# Reshaping a minibinder against a Gluconacetobacter lysozyme inhibitor

A surface that mixes oily and charged side chains poses a chemical problem: a binder has to cover the nonpolar parts without stranding polar groups away from water. The target here, the inhibitor of vertebrate lysozyme from Gluconacetobacter, presented such a site. Leucine-bearing strands lay alongside loops and a helical stretch carrying both aspartate and arginine.

Target sequence: MMPFVPGSIRRLPACVLIAALACLTMARAHAAGQPQTADLLLEAPYRQAYVAMQRFPDWIRRGRATSAPSSQVTMDGQTYIVGHLCQPHDCGNNQLDIVFAPGGRAAWGLLHTRTDESHPFLQSWLGAPDEKMQALLLRAYAAGNPESR

Starting minibinder, 75 residues: MKQFYDEDGDIVIFVYEDDGELIIDAYQRIGSGDTDDFRPVAEINLDRKTIEIPPLSKEELIKLLKFFIKVIEKL

Predicted starting complex, target first:
Amino acid sequence: MMPFVPGSIRRLPACVLIAALACLTMARAHAAGQPQTADLLLEAPYRQAYVAMQRFPDWIRRGRATSAPSSQVTMDGQTYIVGHLCQPHDCGNNQLDIVFAPGGRAAWGLLHTRTDESHPFLQSWLGAPDEKMQALLLRAYAAGNPESR
Amino acid sequence: MKQFYDEDGDIVIFVYEDDGELIIDAYQRIGSGDTDDFRPVAEINLDRKTIEIPPLSKEELIKLLKFFIKVIEKL
Repeated sequence: MMPFVPGSIRRLPACVLIAALACLTMARAHAAGQPQTADLLLEAPYRQAYVAMQRFPDWIRRGRATSAPSSQVTMDGQTYIVGHLCQPHDCGNNQLDIVFAPGGRAAWGLLHTRTDESHPFLQSWLGAPDEKMQALLLRAYAAGNPESR
Repeated sequence: MKQFYDEDGDIVIFVYEDDGELIIDAYQRIGSGDTDDFRPVAEINLDRKTIEIPPLSKEELIKLLKFFIKVIEKL
């Protein structure tokens, strides 16, 4: 009798926006190397890459962003760090996804901005990510915004 | 927040207040892909009296500045 893996779940748990953010935050409780995105920006190489990536809009510069835990992704044998920030009190309309290169030597961003729910999101690339980084950033956005599909 | 498109739809400007300061952010459409992809290209903070513009070609800069003026005149 061969074992069969039950594969009836074609999607990861369909979660509201809060549940997707909770998935990002759950890793912090069990992984010593899962700092908050904002805490990474206290370290010089990450802060320097972040500032070089872009200096506006103003809410991402002022250090008052709402922060999610970071996560790690291995690509081509190297560890990248994925982070998420959003505008305080308006996170549904102003979000930033970030990918840091190993050691914080570079950063790329994806900014989703809209005036309110009656407007479509404006999608903006920070730091001129290539197609590989763009795909990683879009996955990060989708993980935090499961209903965006 | 208020949102403005230039006539061609190539530049989007957002005008909003953050922590009591009036901010004007400009985004430029990039590429001709199937998505509405933009990049941030300029910010004016009217209260701090600052403007930040990354490198742009002459033609891009002229188009951007003309649109900033048009938007500011409507505020």

All structures, and all verdicts on whether binding rose, fell or held steady, came from computation rather than measurement. Each step applied one or more replacements to the running best and was compared with it.

## Step 1: F38→Y/A42→G/P54→A

These replacements were predicted to strengthen binding and became the running best. On the binder's fourth strand, Y38 lay against target L122 and S124 and paired its backbone with target Q123 and W125, just as phenylalanine had. Binder positions 42 and 54 only grazed target F56, before and after. The contacts did not explain the gain.

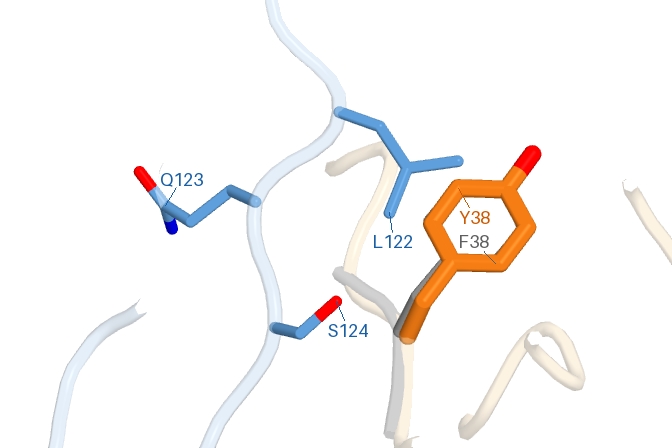
F38→Y beside target L122, Q123 and S124, with the old side chain in gray, the new one in orange and target residues in blue. Dashes in these pictures mark polar contacts in a single prediction; some don't hold up in repeat predictions, and the text doesn't count them.

## Step 2: V41→Y

V41→Y underperformed badly in silico and was dropped. Both side chains at this fourth-strand position merely brushed target F56. The larger ring found no new partner and may have disturbed the binder's own packing, though the contacts gave no explanation.

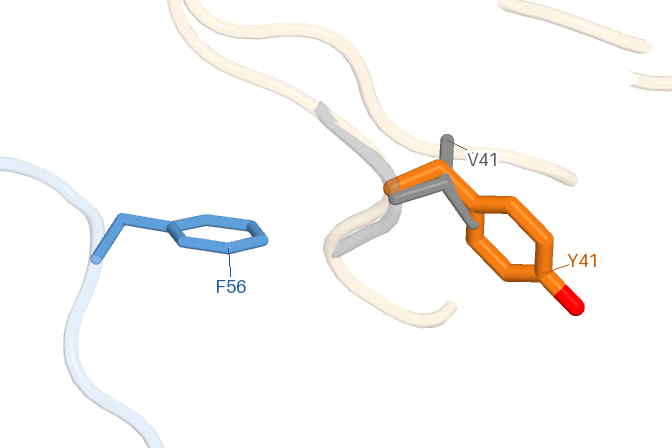
V41→Y shown with target F56.

## Step 3: K2→G/Y27→L/E43→N

Predicted affinity fell sharply, and the set was discarded. Binder Y27, on the third strand, had covered target L111, L122 and S124, whereas leucine reached only L122. Binder N43 traded glutamate's salt bridge with target R61 for a hydrogen bond and lost its hold on target D58. Position 2 stayed at the fringe of target T115. Reduced coverage was a plausible cause, but no replacement was isolated.

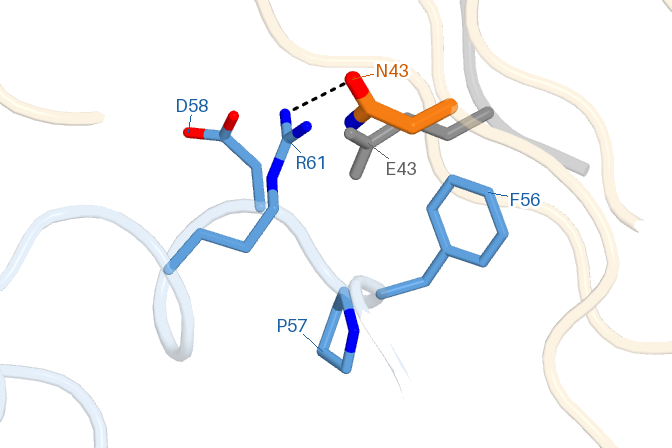
E43→N among target F56, P57, D58 and R61.

## Step 4: F14→W

Tryptophan was predicted to weaken binding greatly and was not kept. It met the same target residues as this second-strand phenylalanine, T113, R114 and L122, while binder D18 lost its salt bridge to target R64. The extra bulk may have shifted the strand without adding useful contact.

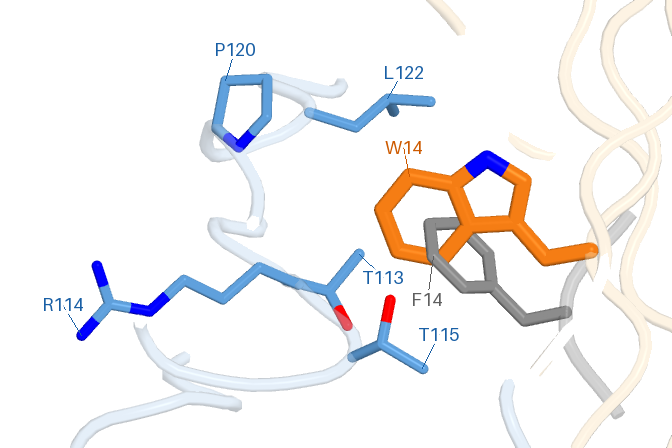
F14→W near target T113, R114, T115, P120 and L122.

## Step 5: F4→Q

F4→Q outperformed the running best in silico and replaced it. Phenylalanine on the binder's first strand had made no lasting contact, but glutamine hydrogen-bonded to target T115. Binder M1 and Q3 gave up their contacts with that threonine, while K2 settled against it and hydrogen-bonded to target N94 and T113. An amide apparently suited this polar edge better than an idle ring.

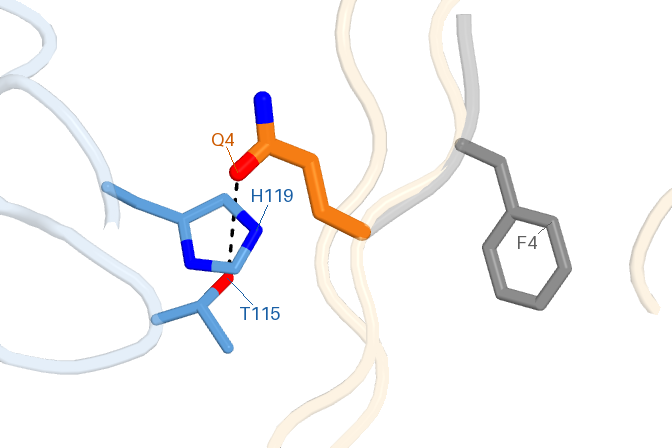
F4→Q beside target T115 and H119.

## Step 6: Q4→N/V12→I/E21→R

Predicted affinity fell, so the running best stood. The shorter binder N4 lost the hydrogen bond to target T115, while I12 rested on target L122 as valine had. Reversing the charge at binder position 21 turned a salt bridge with target R62 into a meeting of positive charges. Either the lost reach or the repulsion could have been responsible.

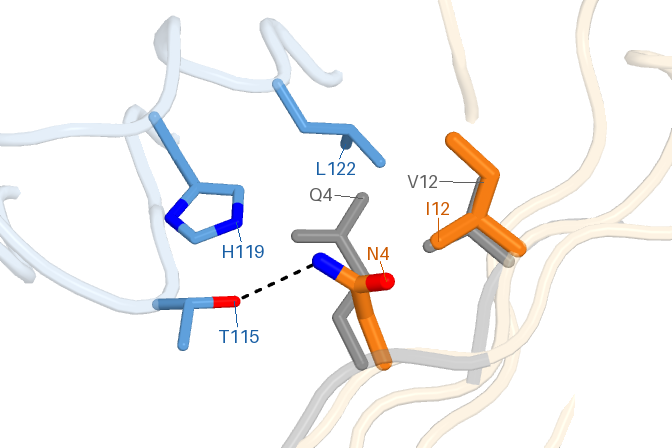
Q4→N and V12→I with target T115, H119 and L122.

## Step 7: Y27→F

Y27→F left predicted binding about the same, and tyrosine stayed. The binder's ring still covered target L111, L122 and S124, although both it and binder K2 lost contact with target T113. The hydroxyl therefore seemed dispensable.

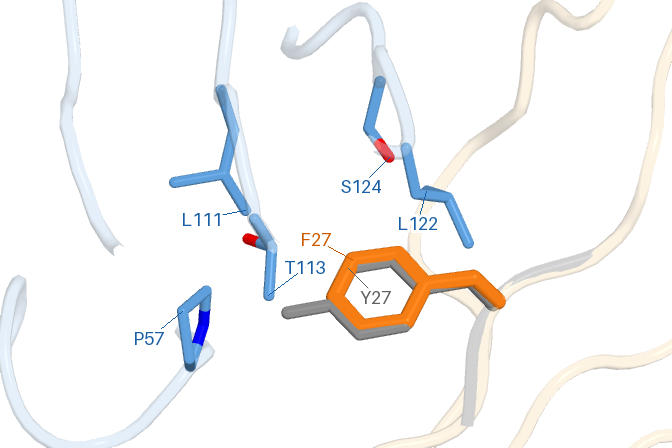
Y27→F among target P57, L111, T113, L122 and S124.

## Step 8: Y38→Q

Glutamine caused a steep drop in predicted affinity and was rejected. It kept contact with target L122 and Q123 but lost the packing on target S124 and the backbone pairing with target W125. Neighboring binder D37 also lost its hydrogen bond to target Q123. The ring probably helped seat the binder's strand against the target's, something a flexible amide did less well.

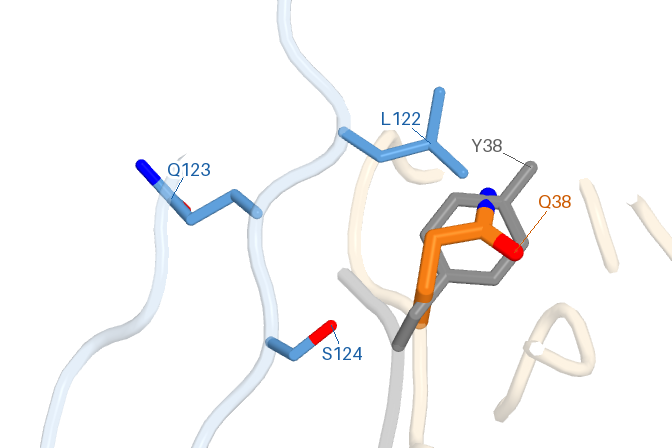
Y38→Q beside target L122, Q123 and S124.

## Step 9: R48→Y

This loop replacement underperformed in silico and was set aside. It removed a positive charge near target R62, but tyrosine found no steady partner. Elsewhere, binder K2 lost its contacts with target N94, T113 and T115 as M1 and Q3 returned to T115. Relieving an apparent repulsion was not enough, perhaps because of that rearrangement.

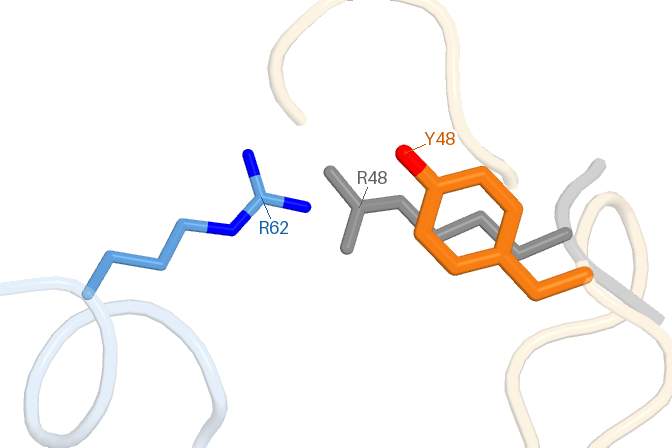
R48→Y shown with target R62.

## Step 10: Y27→E

Y27→E was predicted to weaken binding and went no further. Glutamate hydrogen-bonded to target S124 but gave up the ring's packing on target L111, T113, L122 and S124. A new salt bridge from binder K2 to target D90 did not make up the difference. Together with the leucine and phenylalanine results, this suggested that the patch favored a broad aromatic face.

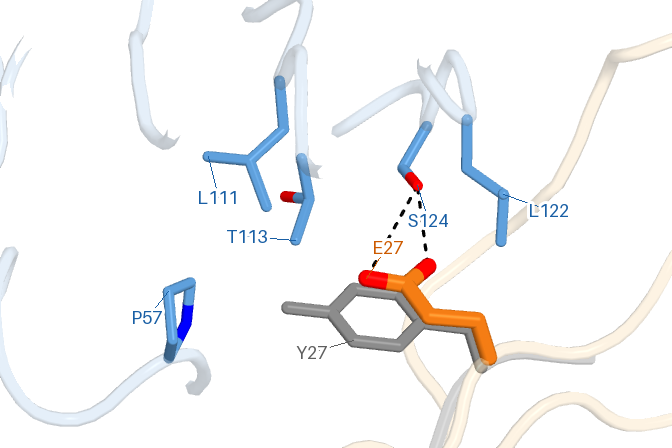
Y27→E among target P57, L111, T113, L122 and S124.

## Step 11: D19→E/D36→L/E43→T

Predicted affinity rose, making this the running best. In a binder loop, D36 had hardly reached target Q123, whereas L36 paired with its backbone and leaned on target P120, a natural nonpolar partner. Binder T43 kept contact with target F56 and removed a negative charge beside target D58, at the cost of the bonds to D58 and R61. Binder E19 remained peripheral, while D18 switched its salt bridge from target R64 to R62. New packing and reduced repulsion may both have helped.

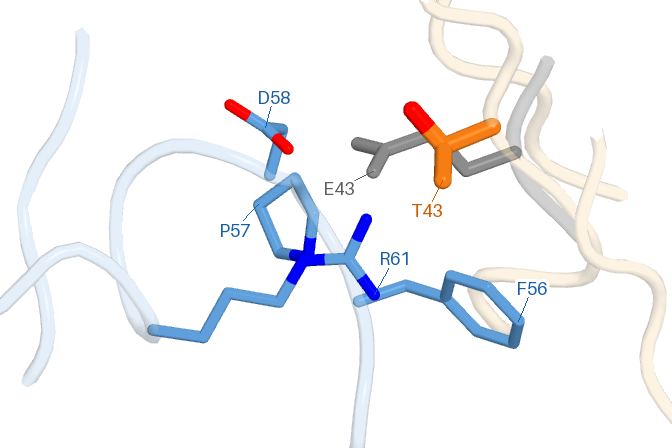
E43→T among target F56, P57, D58 and R61.

## Step 12: E19→M/Y38→E/E52→L

The trio underperformed in silico and was not retained. Binder M19 lay against target R64, and L52 on the fifth strand replaced a salt bridge to target R61 with packing. Binder E38 kept its contacts along the target strand, but nearby L36 lost its hold on target P120 and Q123. The missing ring, the missing salt bridge or both could have mattered.

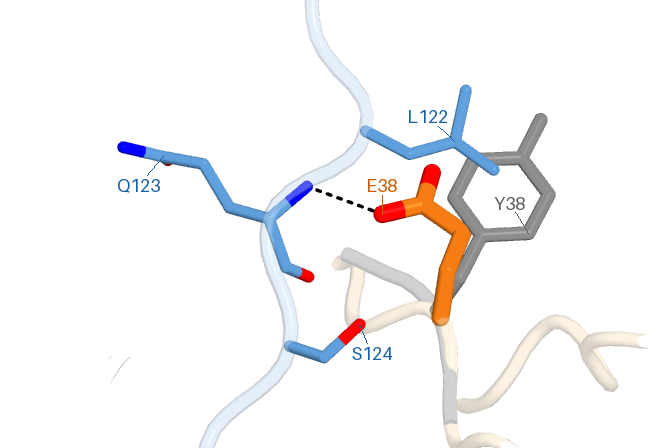
Y38→E beside target L122, Q123 and S124.

## Step 13: D18→E

Predicted affinity held roughly steady, and aspartate remained. The longer second-strand side chain escaped the like charge of target D58 and hydrogen-bonded to target Q87, while the salt bridge to target R62 passed to binder E19. Binder L36 slipped off target P120. Gains and losses appeared to cancel.

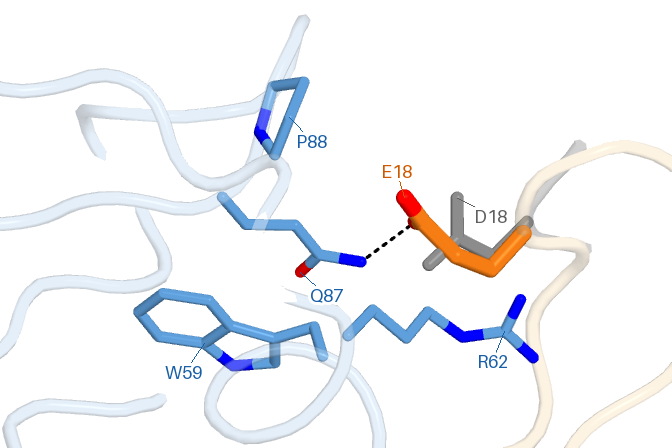
D18→E near target W59, R62, Q87 and P88.

## Step 14: D25→A/L36→N/Y38→F

Binding was predicted to weaken, leaving the running best in place. Binder A25, on the third strand, lost aspartate's contact with target P57 and its hydrogen bond to the backbone of target D58. Binder N36 exchanged packing on target P120 for a hydrogen bond to the backbone of target F121. Since F38 preserved tyrosine's contacts, the other replacements were likelier causes, though neither was tested alone.

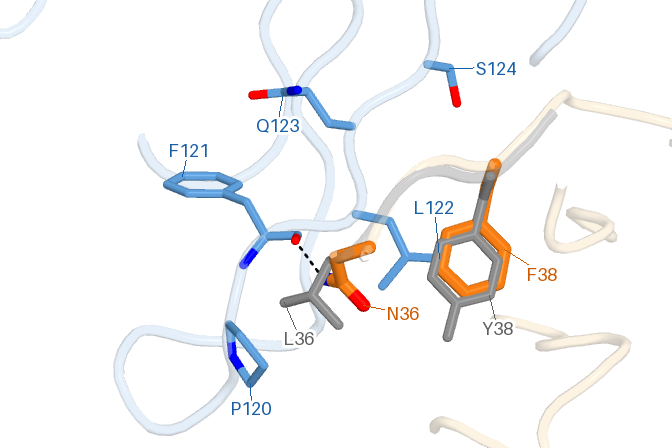
Y38→F and L36→N along target P120, F121, L122, Q123 and S124.

## Step 15: Q4→Y/P40→L/A54→L

This combination underperformed severely in silico and was abandoned. The complex could not be modelled reliably, so the new contacts were unknown. Previously, binder Q4 had hydrogen-bonded to target T115, P40 had nestled against target Q54, F56 and L126, and A54 had skimmed target F56. Every replacement added bulk, but the cause could not be located.

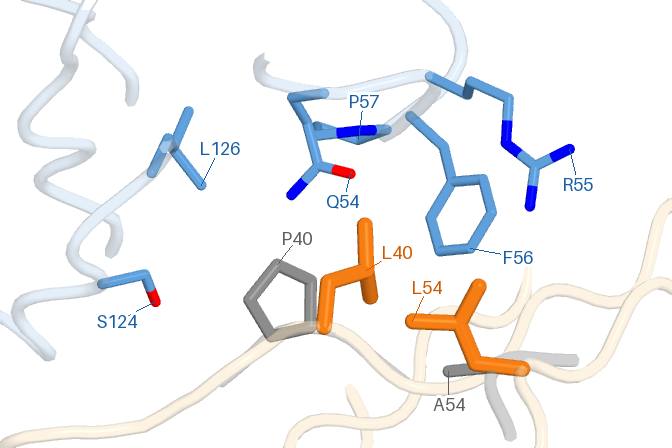
P40→L and A54→L with target Q54, R55, F56, P57, S124 and L126.

## Step 16: Y38→Q

On the newer running best, Y38→Q lowered predicted affinity and was again discarded. Glutamine still touched target L122 but lost the backbone pairing with target Q123. Binder D37 also let go of Q123, and L36 left target P120. A new salt bridge between binder E52 and target R55 did not compensate. Once more, removing the ring seemed to loosen its neighbors.

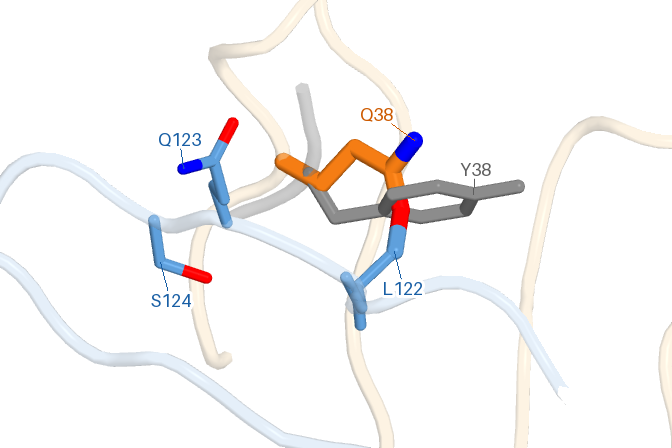
Y38→Q with target L122, Q123 and S124.

## Step 17: F14→H

Histidine was predicted to strengthen binding and entered the running best. It stayed against target T113, R114 and T115 while releasing target L122. Binder K2 gained a hydrogen bond to target Q87, and Q4 exchanged its hydrogen bond to target T115 for packing on T115 and H119. Given tryptophan's result, a compact, polar ring plausibly fitted these threonine and arginine surroundings better than a large, oily one.

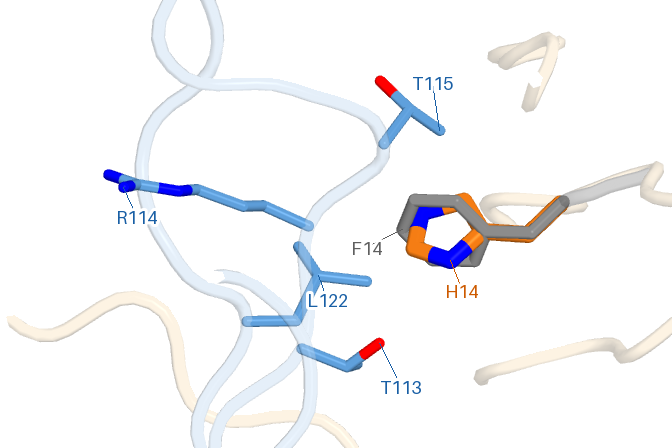
F14→H beside target T113, R114, T115 and L122.

## Step 18: I23→L/D25→G/L36→R

Predicted binding was essentially unchanged, and the set was not adopted. Binder L23 lay against target D58 as isoleucine had. Binder R36 kept the contacts with target P120 and Q123, presumably using its hydrocarbon stem against the proline. G25 lost touch with the target, while binder E17 and D18 gained contacts with target Q87 and W59, respectively. Binder D25 thus appeared expendable in this combination.

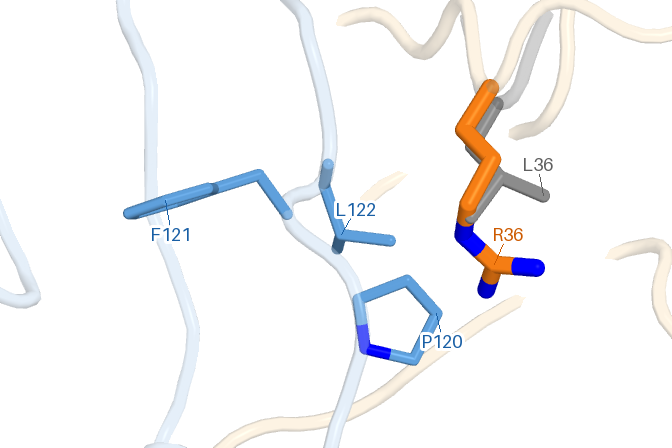
L36→R near target P120, F121 and L122.

## The final design

The best design came from step 17 and far outperformed the start in silico, with a confidently modelled interface. It carried F4→Q/F14→H/D19→E/D36→L/F38→Y/A42→G/E43→T/P54→A.

Final sequence: MKQQYDEDGDIVIHVYEDEGELIIDAYQRIGSGDTLDYRPVGTINLDRKTIEIAPLSKEELIKLLKFFIKVIEKL

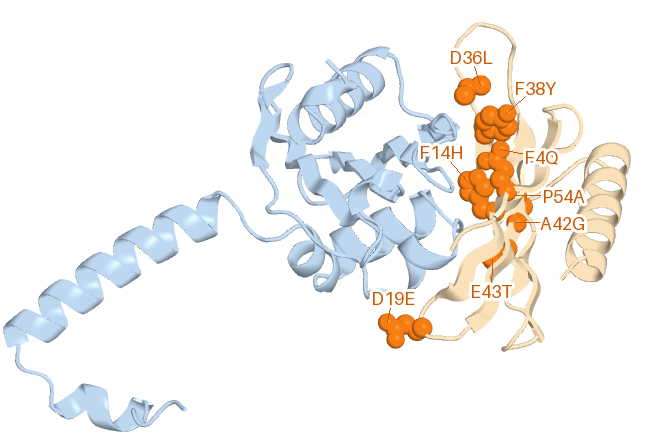
The final complex, with the target in pale blue, the binder in pale orange and side chains that differ from the start as orange spheres.

## What this target wants from a binder

The predictions favored aromatic rings at binder positions 27 and 38, over target L122, with positions 36 and 38 pairing their backbones with target Q123. Tyrosine and phenylalanine served about equally at 27. Position 36 seemed to suit a side chain able to rest on target P120, either leucine or arginine. Binder P40 and T43 covered target F56, although their individual contributions were never isolated.

Around target T113 to T115, the predictions favored polar residues: glutamine at binder position 4 and histidine at 14, accompanied by K2 reaching toward target D90. Acidic binder residues at 18, 19, 21 and 52 complemented target R61, R62 and R64.

The predictions argued against tryptophan at binder position 14, tyrosine at 41 or 48, and giving up the ring at 27 or 38. More tentatively, because these changes came in groups, they discouraged arginine at 21 and added bulk across positions 4, 40 and 54.